The target is ApaG, a Co2+/Mg2+ efflux protein from Flavobacteriales.

Target sequence: MVTRITSGIKISVETQYKGRFVSSDGPLWVFHYHVTITNQGDRAVKLLRRQWNIWDSGAAPTEVEGDGVIGLQPEMSPGESHSYQSGCHLRSGIGYMRGAYRMRDLVTGNFFEVAIPLFQLIAPQRMN

Starting binder sequence: ESKGDELFDAASFANKLIKQKKGLKTQKEALEKAKKIFEKLAKEDPDFKKKNLKIYKIFIENAEEEIKKQQ

This is the structural model for those sequences.
């Protein structure tokens, strides 16, 4: 598990390797990542957008961005948390992810970014 | 934390140049920069080294193999 705090917003990430699967374009290594977002600040915030950078030793780096997370733009009052799970497919079984959320302070109306900490995606067969 | 980001940036840049088949000298220079960054950080921080050594070795092995195929 990796954790990072930006502007009072805590991001924690845990990963799980799901398996290697064969596709028409060769093997895919499937990972799930579980994200917990905790508002440790004193003002309500809303998650608006996500942005991910994915490094895969078997592919060119990619970027993913979009509105919300899993179809939601959660609002979090002070002390509240939001958790979700999503997946990532790698071509090599070895990679990194990092990113950011674009947030809105619901009291001031200001936008700010919250960093998603860099985390590793390693298939168990590659650990040794 | 910023150490991991520094390595990630250097490795991503090298990997991008290699996958785009830019000039071999440019690819090798970017890869050497990533190596120097890892070596410096690993010397300064044993926990960083422990955490990143396996991924780093695999990255270097794959990168060098790809550059060799382009020669």
């Amino acid at each position: 598990m990796v954790t990072r705090i930006t502007s009072g917003i805590k991001i924690s990430v845990e990963t799980q390797y799901k398996g290697r699967f064969v596709s028409s374009d060769g093997p895919l290594w499937v990972f799930h990542y579980h994200v917990t977002i905790t508002n440790q600040g004193d003002r309500a915030v809303k998650l608006l957008r996500r942005q991910w950078n994915i490094w895969d030793s078997g592919a060119a780096p990619t970027e993913v961005e979009g509105d919300g997370v899993i179809g939601l733009q959660p609002e979090m009052s002070p002390g509240e948390s939001h958790s979700y799970q999503s997946g990532c497919h790698l071509r090599s079984g070895i990679g990194y992810m990092r990113g950011a959320y674009r947030m809105r302070d619901l009291v001031t109306g200001n936008f700010f970014e919250v960093a998603i900490p860099l985390f590793q995606l390693i298939a168990p067969q590659r650990m040794n | 934390e910023s150490k991991g980001d520094e390595l990630f940036d250097a490795a991503s840049f090298a990997n991008k140049l290699i996958k785009q088949k830019k000039g071999l000298k440019t690819q090798k220079e970017a890869l050497e920069k990533a190596k120097k960054i890892f070596e410096k950080l690993a010397k300064e921080d044993p926990d960083f080294k422990k955490k990143n050594l396996k991924i780093y070795k695999i990255f270097i092995e794959n990168a060098e193999e790809e550059i060799k195929k382009q020669q």

All structures and changes in binding described here are computed predictions, not measurements.

Does the binder bind the target better with F8M+A11E?

Prediction: No, worse, so the starting binder remains the parent sequence, the best design so far. In the binder's first helix, F8 rests against target N53, W55, Y96, R98 and L118, while A11 only grazes W55. The variant cannot be placed reliably on the target. Losing an aromatic ring or bringing a charge near W55 could be responsible, but this step cannot separate them.

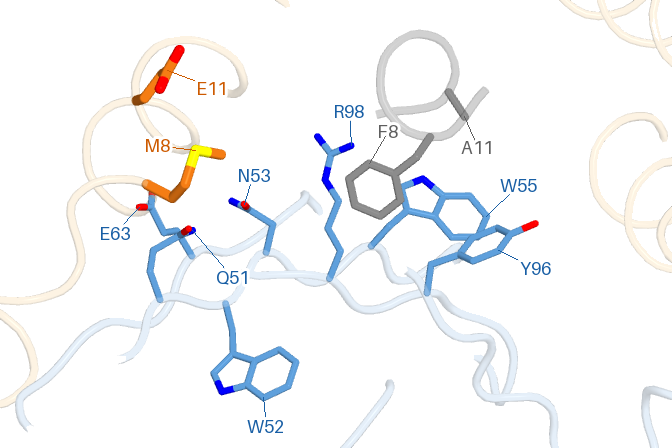
F8M+A11E near target N53, W55, Y96 and R98, with old side chains gray, new ones orange and target residues blue. Throughout, dashed lines are the polar contacts of just the one model drawn; a bond that most other predictions lack is treated as absent in the text.

Is binding to the target worse or better with D5S+K51R?

Prediction: Worse. Binder D5 forms salt bridges with target R4 and R98, and the backbone of binder K51, in the third helix, hydrogen-bonds to target Q120. The variant's binding position is uncertain. Arginine preserves both charge and backbone, so the lost aspartate charge is the likelier cause, though this is an inference.

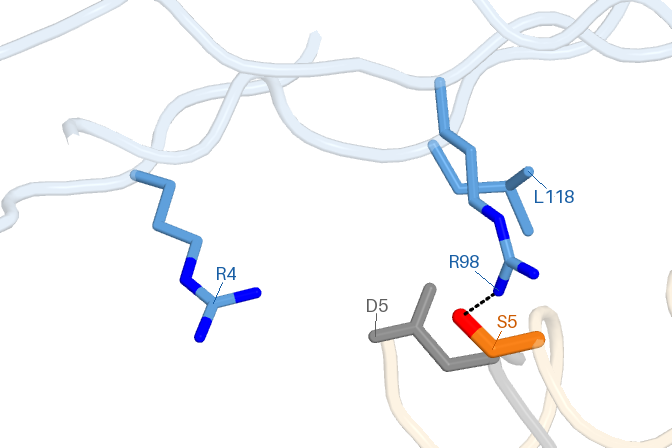
D5S beside target R4, R98 and L118.

Does E1Q+D9A make this a weaker binder of the target?

Prediction: Yes, weaker. Binder E1, in the loop at the chain's start, only brushes target R4, but binder D9 forms a salt bridge with target R98. No dependable complex emerges. Both mutations remove negative charge near an arginine, which may be the cost.

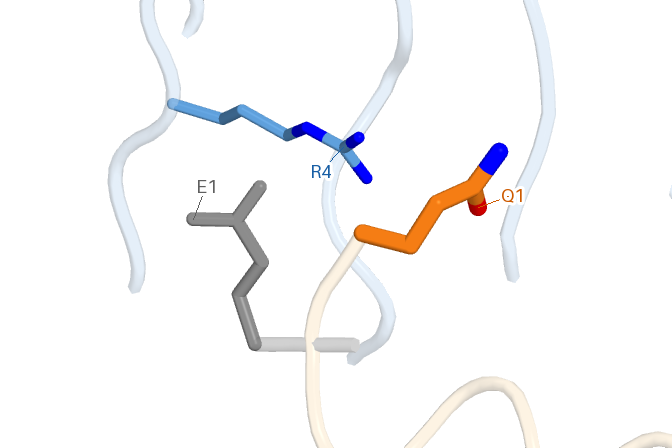
E1Q beside target R4.

Could you say whether A11G+I55D is favourable for binding the target?

Prediction: No, unfavourable. Binder I55, in the third helix, nestles among target W55, I94, Y96, Q120 and I122. The variant has no trustworthy placement. Aspartate probably suits this largely nonpolar patch poorly, since burying a charge is costly, and glycine at binder position 11 may also loosen the first helix.

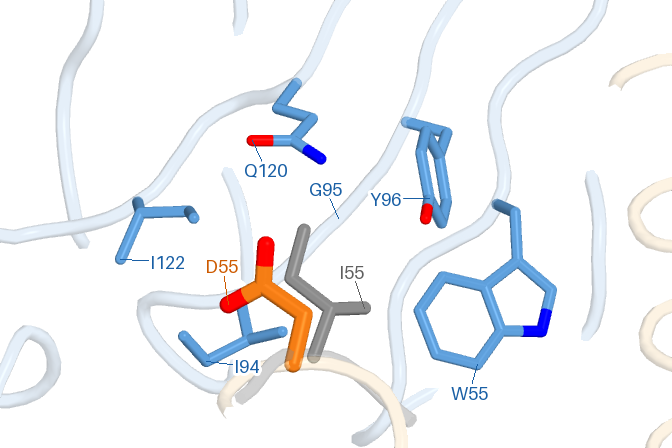
I55D among target W55, I94, Y96, Q120 and I122.

Does the binder bind the target better with E1D+D9I?

Prediction: No, worse, and the model cannot say where the variant sits. Binder position 1 keeps its charge near target R4, whereas isoleucine cannot replace the salt bridge from binder D9 to target R98. Together with the D9A variant, this suggests that D9 matters, although neither changes it alone.

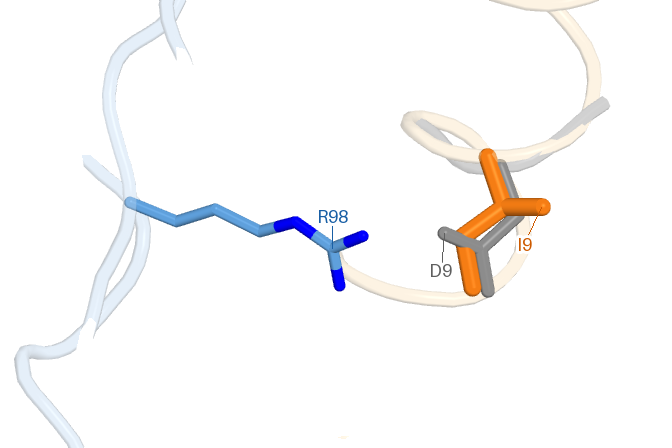
D9I beside target R98.

Is binding to the target worse or better with G4E+N52A?

Prediction: Worse. Binder G4, in the first helix, lies just within reach of target L118, and binder N52, in the third, hydrogen-bonds to target Y96. Alanine cannot make that side-chain bond, and glutamate adds bulk and charge. With no reliable model of the complex, the cause stays open.

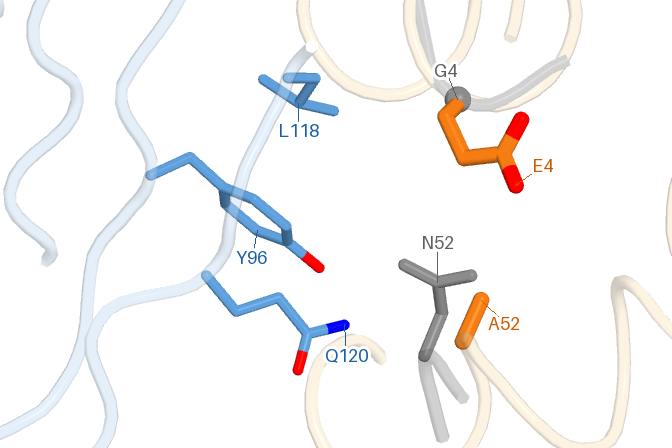
G4E+N52A near target Y96, L118 and Q120.

Does D5T+N52Y make this a weaker binder of the target?

Prediction: Yes, weaker. Threonine removes the charge that pairs binder D5 with target R4 and R98, while tyrosine puts a large ring where binder N52 bonds to target Y96. The variant's placement is again doubtful. Lost charge would fit the D5S result, but crowding at position 52 is also possible.

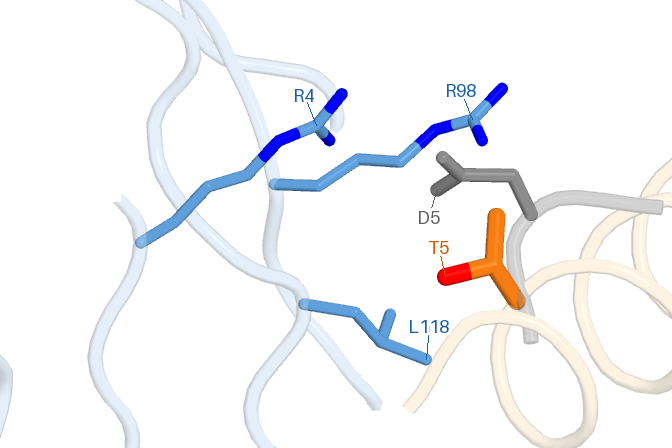
D5T beside target R4, R98 and L118.

Is A11I+I58T a favourable change for binding the target?

Prediction: Yes, highly favourable, and both mutations enter the parent sequence. Binder position 11 trades slight contact with target W55 for slight contact with Y96. In the third helix, binder T58 keeps the old isoleucine's contact with target I94 and also reaches W55. Binder K16 and K54 stop packing against target P61 and M127, respectively. A larger nonpolar group at 11 and a smaller one at 58 may fit better, but these modest shifts hardly explain so large a gain.

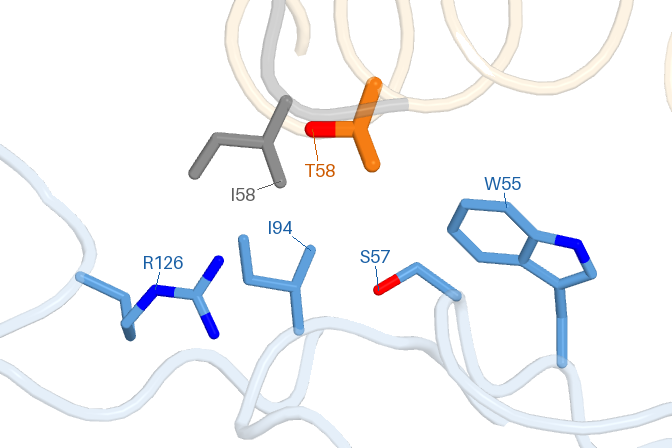
I58T near target W55, S57, I94 and R126.

Does the binder bind the target better with G4E+K19Y?

Prediction: Yes, far better, and both mutations are carried forward. Binder G4 has no lasting contact, but E4 lies against target L118. Further along the first helix, K19 only skims target A60 and P61, whereas Y19 covers G58, A59 and A60 and hydrogen-bonds to the backbone of S57. The backbone of binder I11 now bonds to target W55, and binder N15 to the backbone of target D56 and A59. Tyrosine's flat ring and hydroxyl plausibly suit this loop of small residues, though the credit cannot be divided between the mutations.

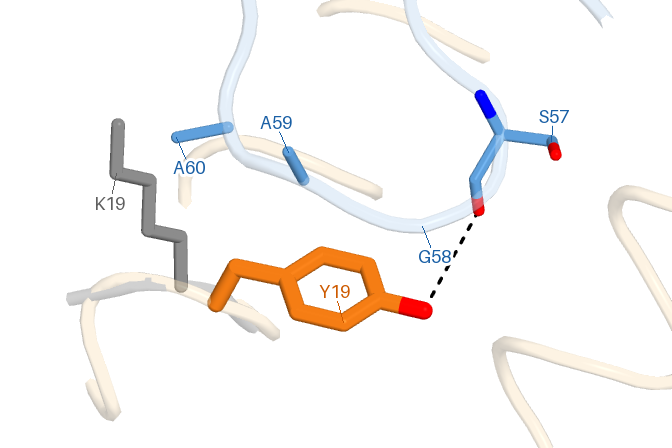
K19Y beside target S57, G58, A59 and A60.

Is binding to the target worse or better with E1G+F59V?

Prediction: Much worse. In the parent sequence, binder E1 now forms a salt bridge with target R4, which glycine cannot keep. In the third helix, V59 still meets target W55, as F59 does, but offers less surface. The binder shifts: its F8 leaves target N53 and W55, and its E4 leaves L118. New contacts, from the F8 backbone to target R98 and from binder N62 to W55, apparently do not compensate.

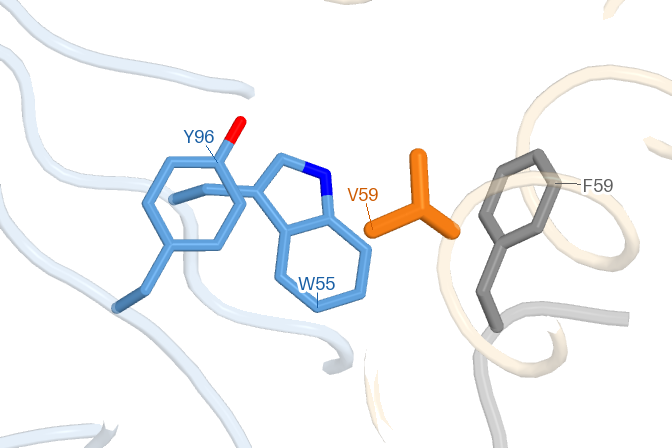
F59V near target W55 and Y96.

Does S12V make this a weaker binder of the target?

Prediction: Yes, far weaker. Serine and valine both touch target P61 from the binder's first helix. With valine, however, binder I11 loses its backbone bond to target W55 and its contact with Y96, and binder N15 loses its bond to target D56. The branched side chain probably takes too much room for the helix to sit closely.

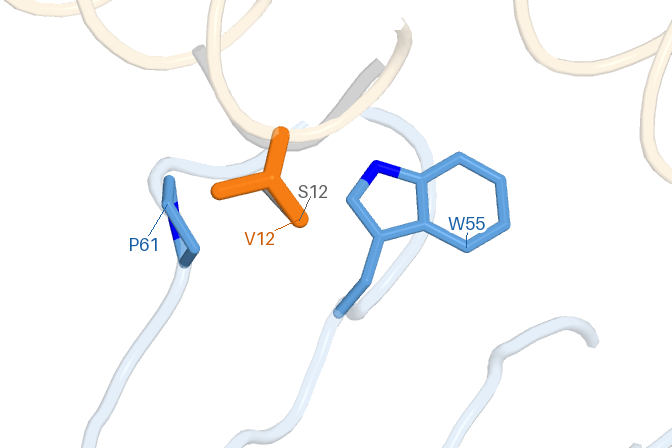
S12V near target W55 and P61.

Could you say whether E4H+F8V is favourable for binding the target?

Prediction: No, very unfavourable. Binder H4 touches target L118 just as E4 does. Binder V8 keeps target Y96, R98 and L118 but no longer reaches N53 or W55. Among other shifts, the binder loses its E1 salt bridge to target R4 and its K54 bond to the backbone of target R126. As with F8M, the missing ring is a plausible cause, but neither variant isolates it.

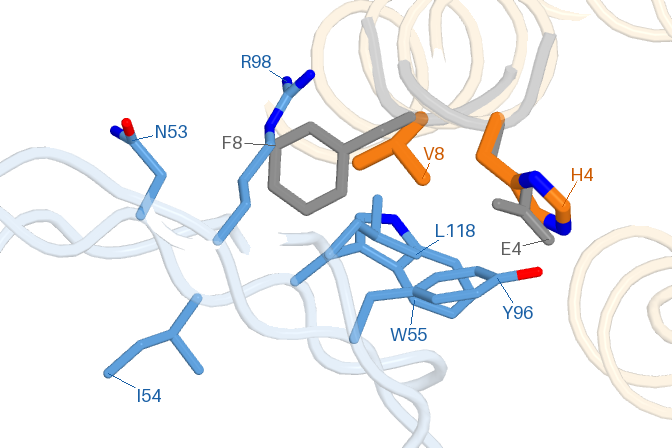
E4H+F8V near target N53, W55, Y96, R98 and L118.

Does the binder bind the target better with E4I+T58W?

Prediction: No, far worse. Binder I4 still meets target L118. Binder W58 keeps threonine's contact with target I94, adds R126 and hydrogen-bonds to S57. Yet binder F8 stops packing against target N53, W55 and R98, even as its backbone bonds to R98 and binder S12 bonds to target Y96. The bulky tryptophan may lever the binder out of place, though the lost charge at position 4 could contribute.

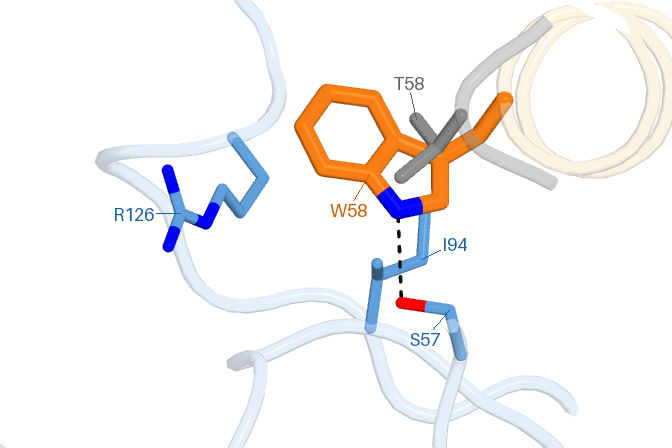
T58W near target S57, I94 and R126.

Is binding to the target worse or better with E1F+N15G?

Prediction: Far worse. Binder F1 only brushes target R4, in place of a salt bridge. Binder N15 lies against target W55 and bonds to the backbone of D56 and A59, while G15 merely skims A60 and P61. The bond from binder I11 to target W55 also goes. Each mutation removes polar contacts, so either could account for the drop.

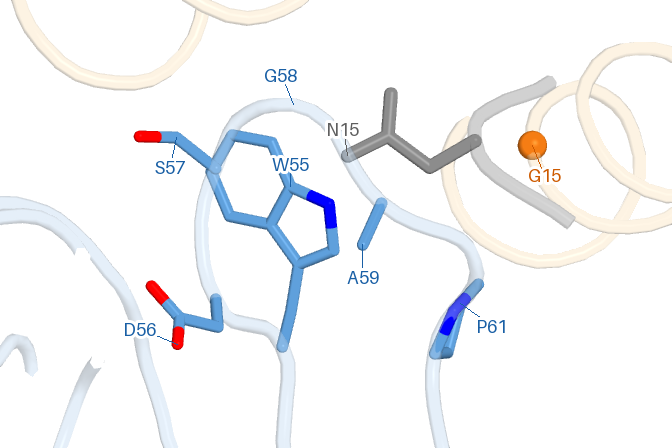
N15G near target W55, D56, A59 and P61.

Does Y19R+Q20N make this a weaker binder of the target?

Prediction: Yes, much weaker. Binder R19 gives up tyrosine's hold on target S57 through A60 and touches P61 instead. Binder N20 loses glutamine's faint contact with target A60. Binder I11, S12 and N15 also lose links to target W55, P61 and D56, respectively. Since Q20 makes so little contact, the loss of the tyrosine is the likelier explanation.

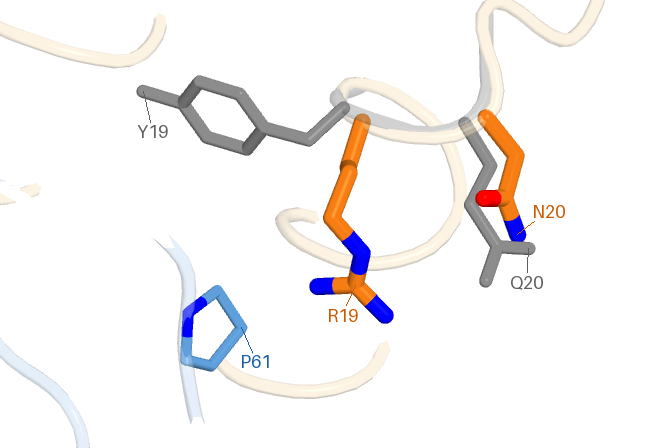
Y19R+Q20N near target P61.

Is N52A a favourable change for binding the target?

Prediction: Yes, favourable, and it joins the parent sequence. Binder N52 hydrogen-bonds to target Y96 and Q120, which alanine scarcely reaches. Binder E4 leaves target L118 and takes over those bonds, also packing against Y96. Binder D5 loses its salt bridge to target R4, and binder K54 its packing on target M127. Alanine seems to make room for glutamate. The same G4E+N52A pair is predicted to weaken the starting binder, so its value apparently depends on the changes at positions 11, 19 or 58.

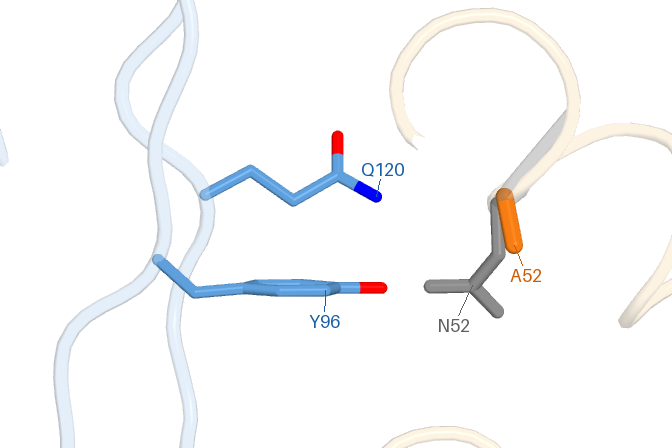
N52A beside target Y96 and Q120.

Does the binder bind the target better with N15T?

Prediction: No, worse. Binder T15 hydrogen-bonds to target W55 and touches W55 and P61, but lacks asparagine's bonds to the backbone of D56 and A59. Binder I11 loses its bond to W55 and binder S12 its contact with P61, although the salt bridge from binder D5 to target R4 returns. Threonine, like glycine, has no amide group, which is probably what bridging the target's loop requires.

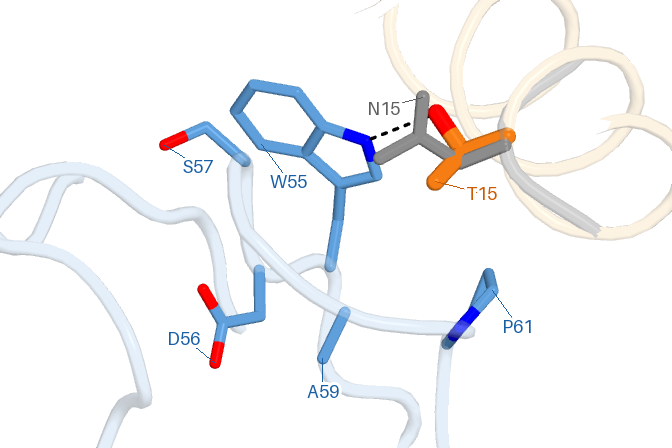
N15T near target W55, D56, A59 and P61.

Is binding to the target worse or better with K69E?

Prediction: Much worse. Neither lysine nor glutamate makes lasting contact with the target from this position, near the end of the binder's third helix. Elsewhere, binder E4 stops packing on target Y96 and binder N62 loses its bond to the backbone of target S57, while binder D5 regains target R4 and binder I55 touches target G95. The contacts do not explain so large a loss.

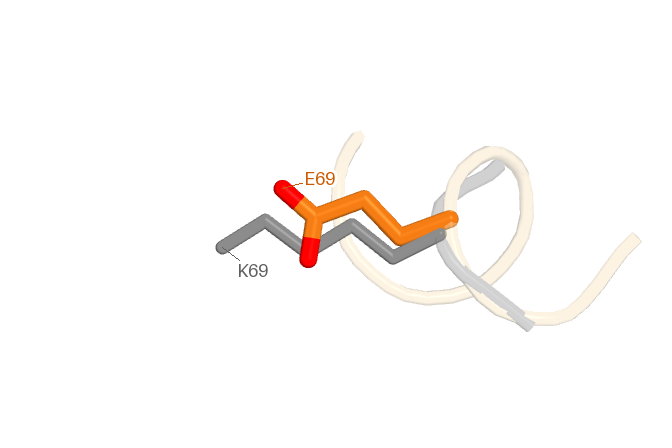
K69E, with no target residue close enough to be drawn.

The best design overall carries G4E+A11I+K19Y+N52A+I58T. It is predicted to bind far better than the starting binder, with a confidently modelled interface.

Final binder sequence: ESKEDELFDAISFANKLIYQKKGLKTQKEALEKAKKIFEKLAKEDPDFKKKALKIYKTFIENAEEEIKKQQ

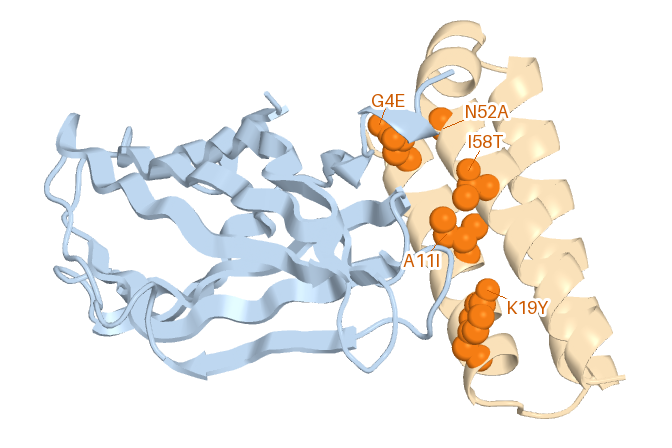
The final complex, with the target pale blue, the binder pale orange and side chains that differ from the start as orange spheres.

The predictions favor a binder that covers target W55, Y96 and I94 with well-fitted, mostly nonpolar side chains: aromatic F8 and F59, aliphatic I11 and I55, and compact T58. They also favor acidic residues facing the target's arginines, with binder E1 at R4 and binder D5 and D9 at R98. Binder E4 bonds to target Y96 and Q120 when a small A52 leaves it space. Along the target's loop from D56 to P61, the preferred binder residues are a small S12, the amide of N15 and the ring and hydroxyl of Y19, with K16 and N62 adding contacts. Binder K51 and K54 complete the interface at target Q120 and R126.

The predictions argue against extra bulk at binder position 12, replacing N15, and reversing the charge of K69. Less certainly, because these mutations come only in pairs, they argue against removing the acidic groups, giving up the rings at 8, 19 and 59, placing a charge at 11 or 55, or putting a large ring at 58.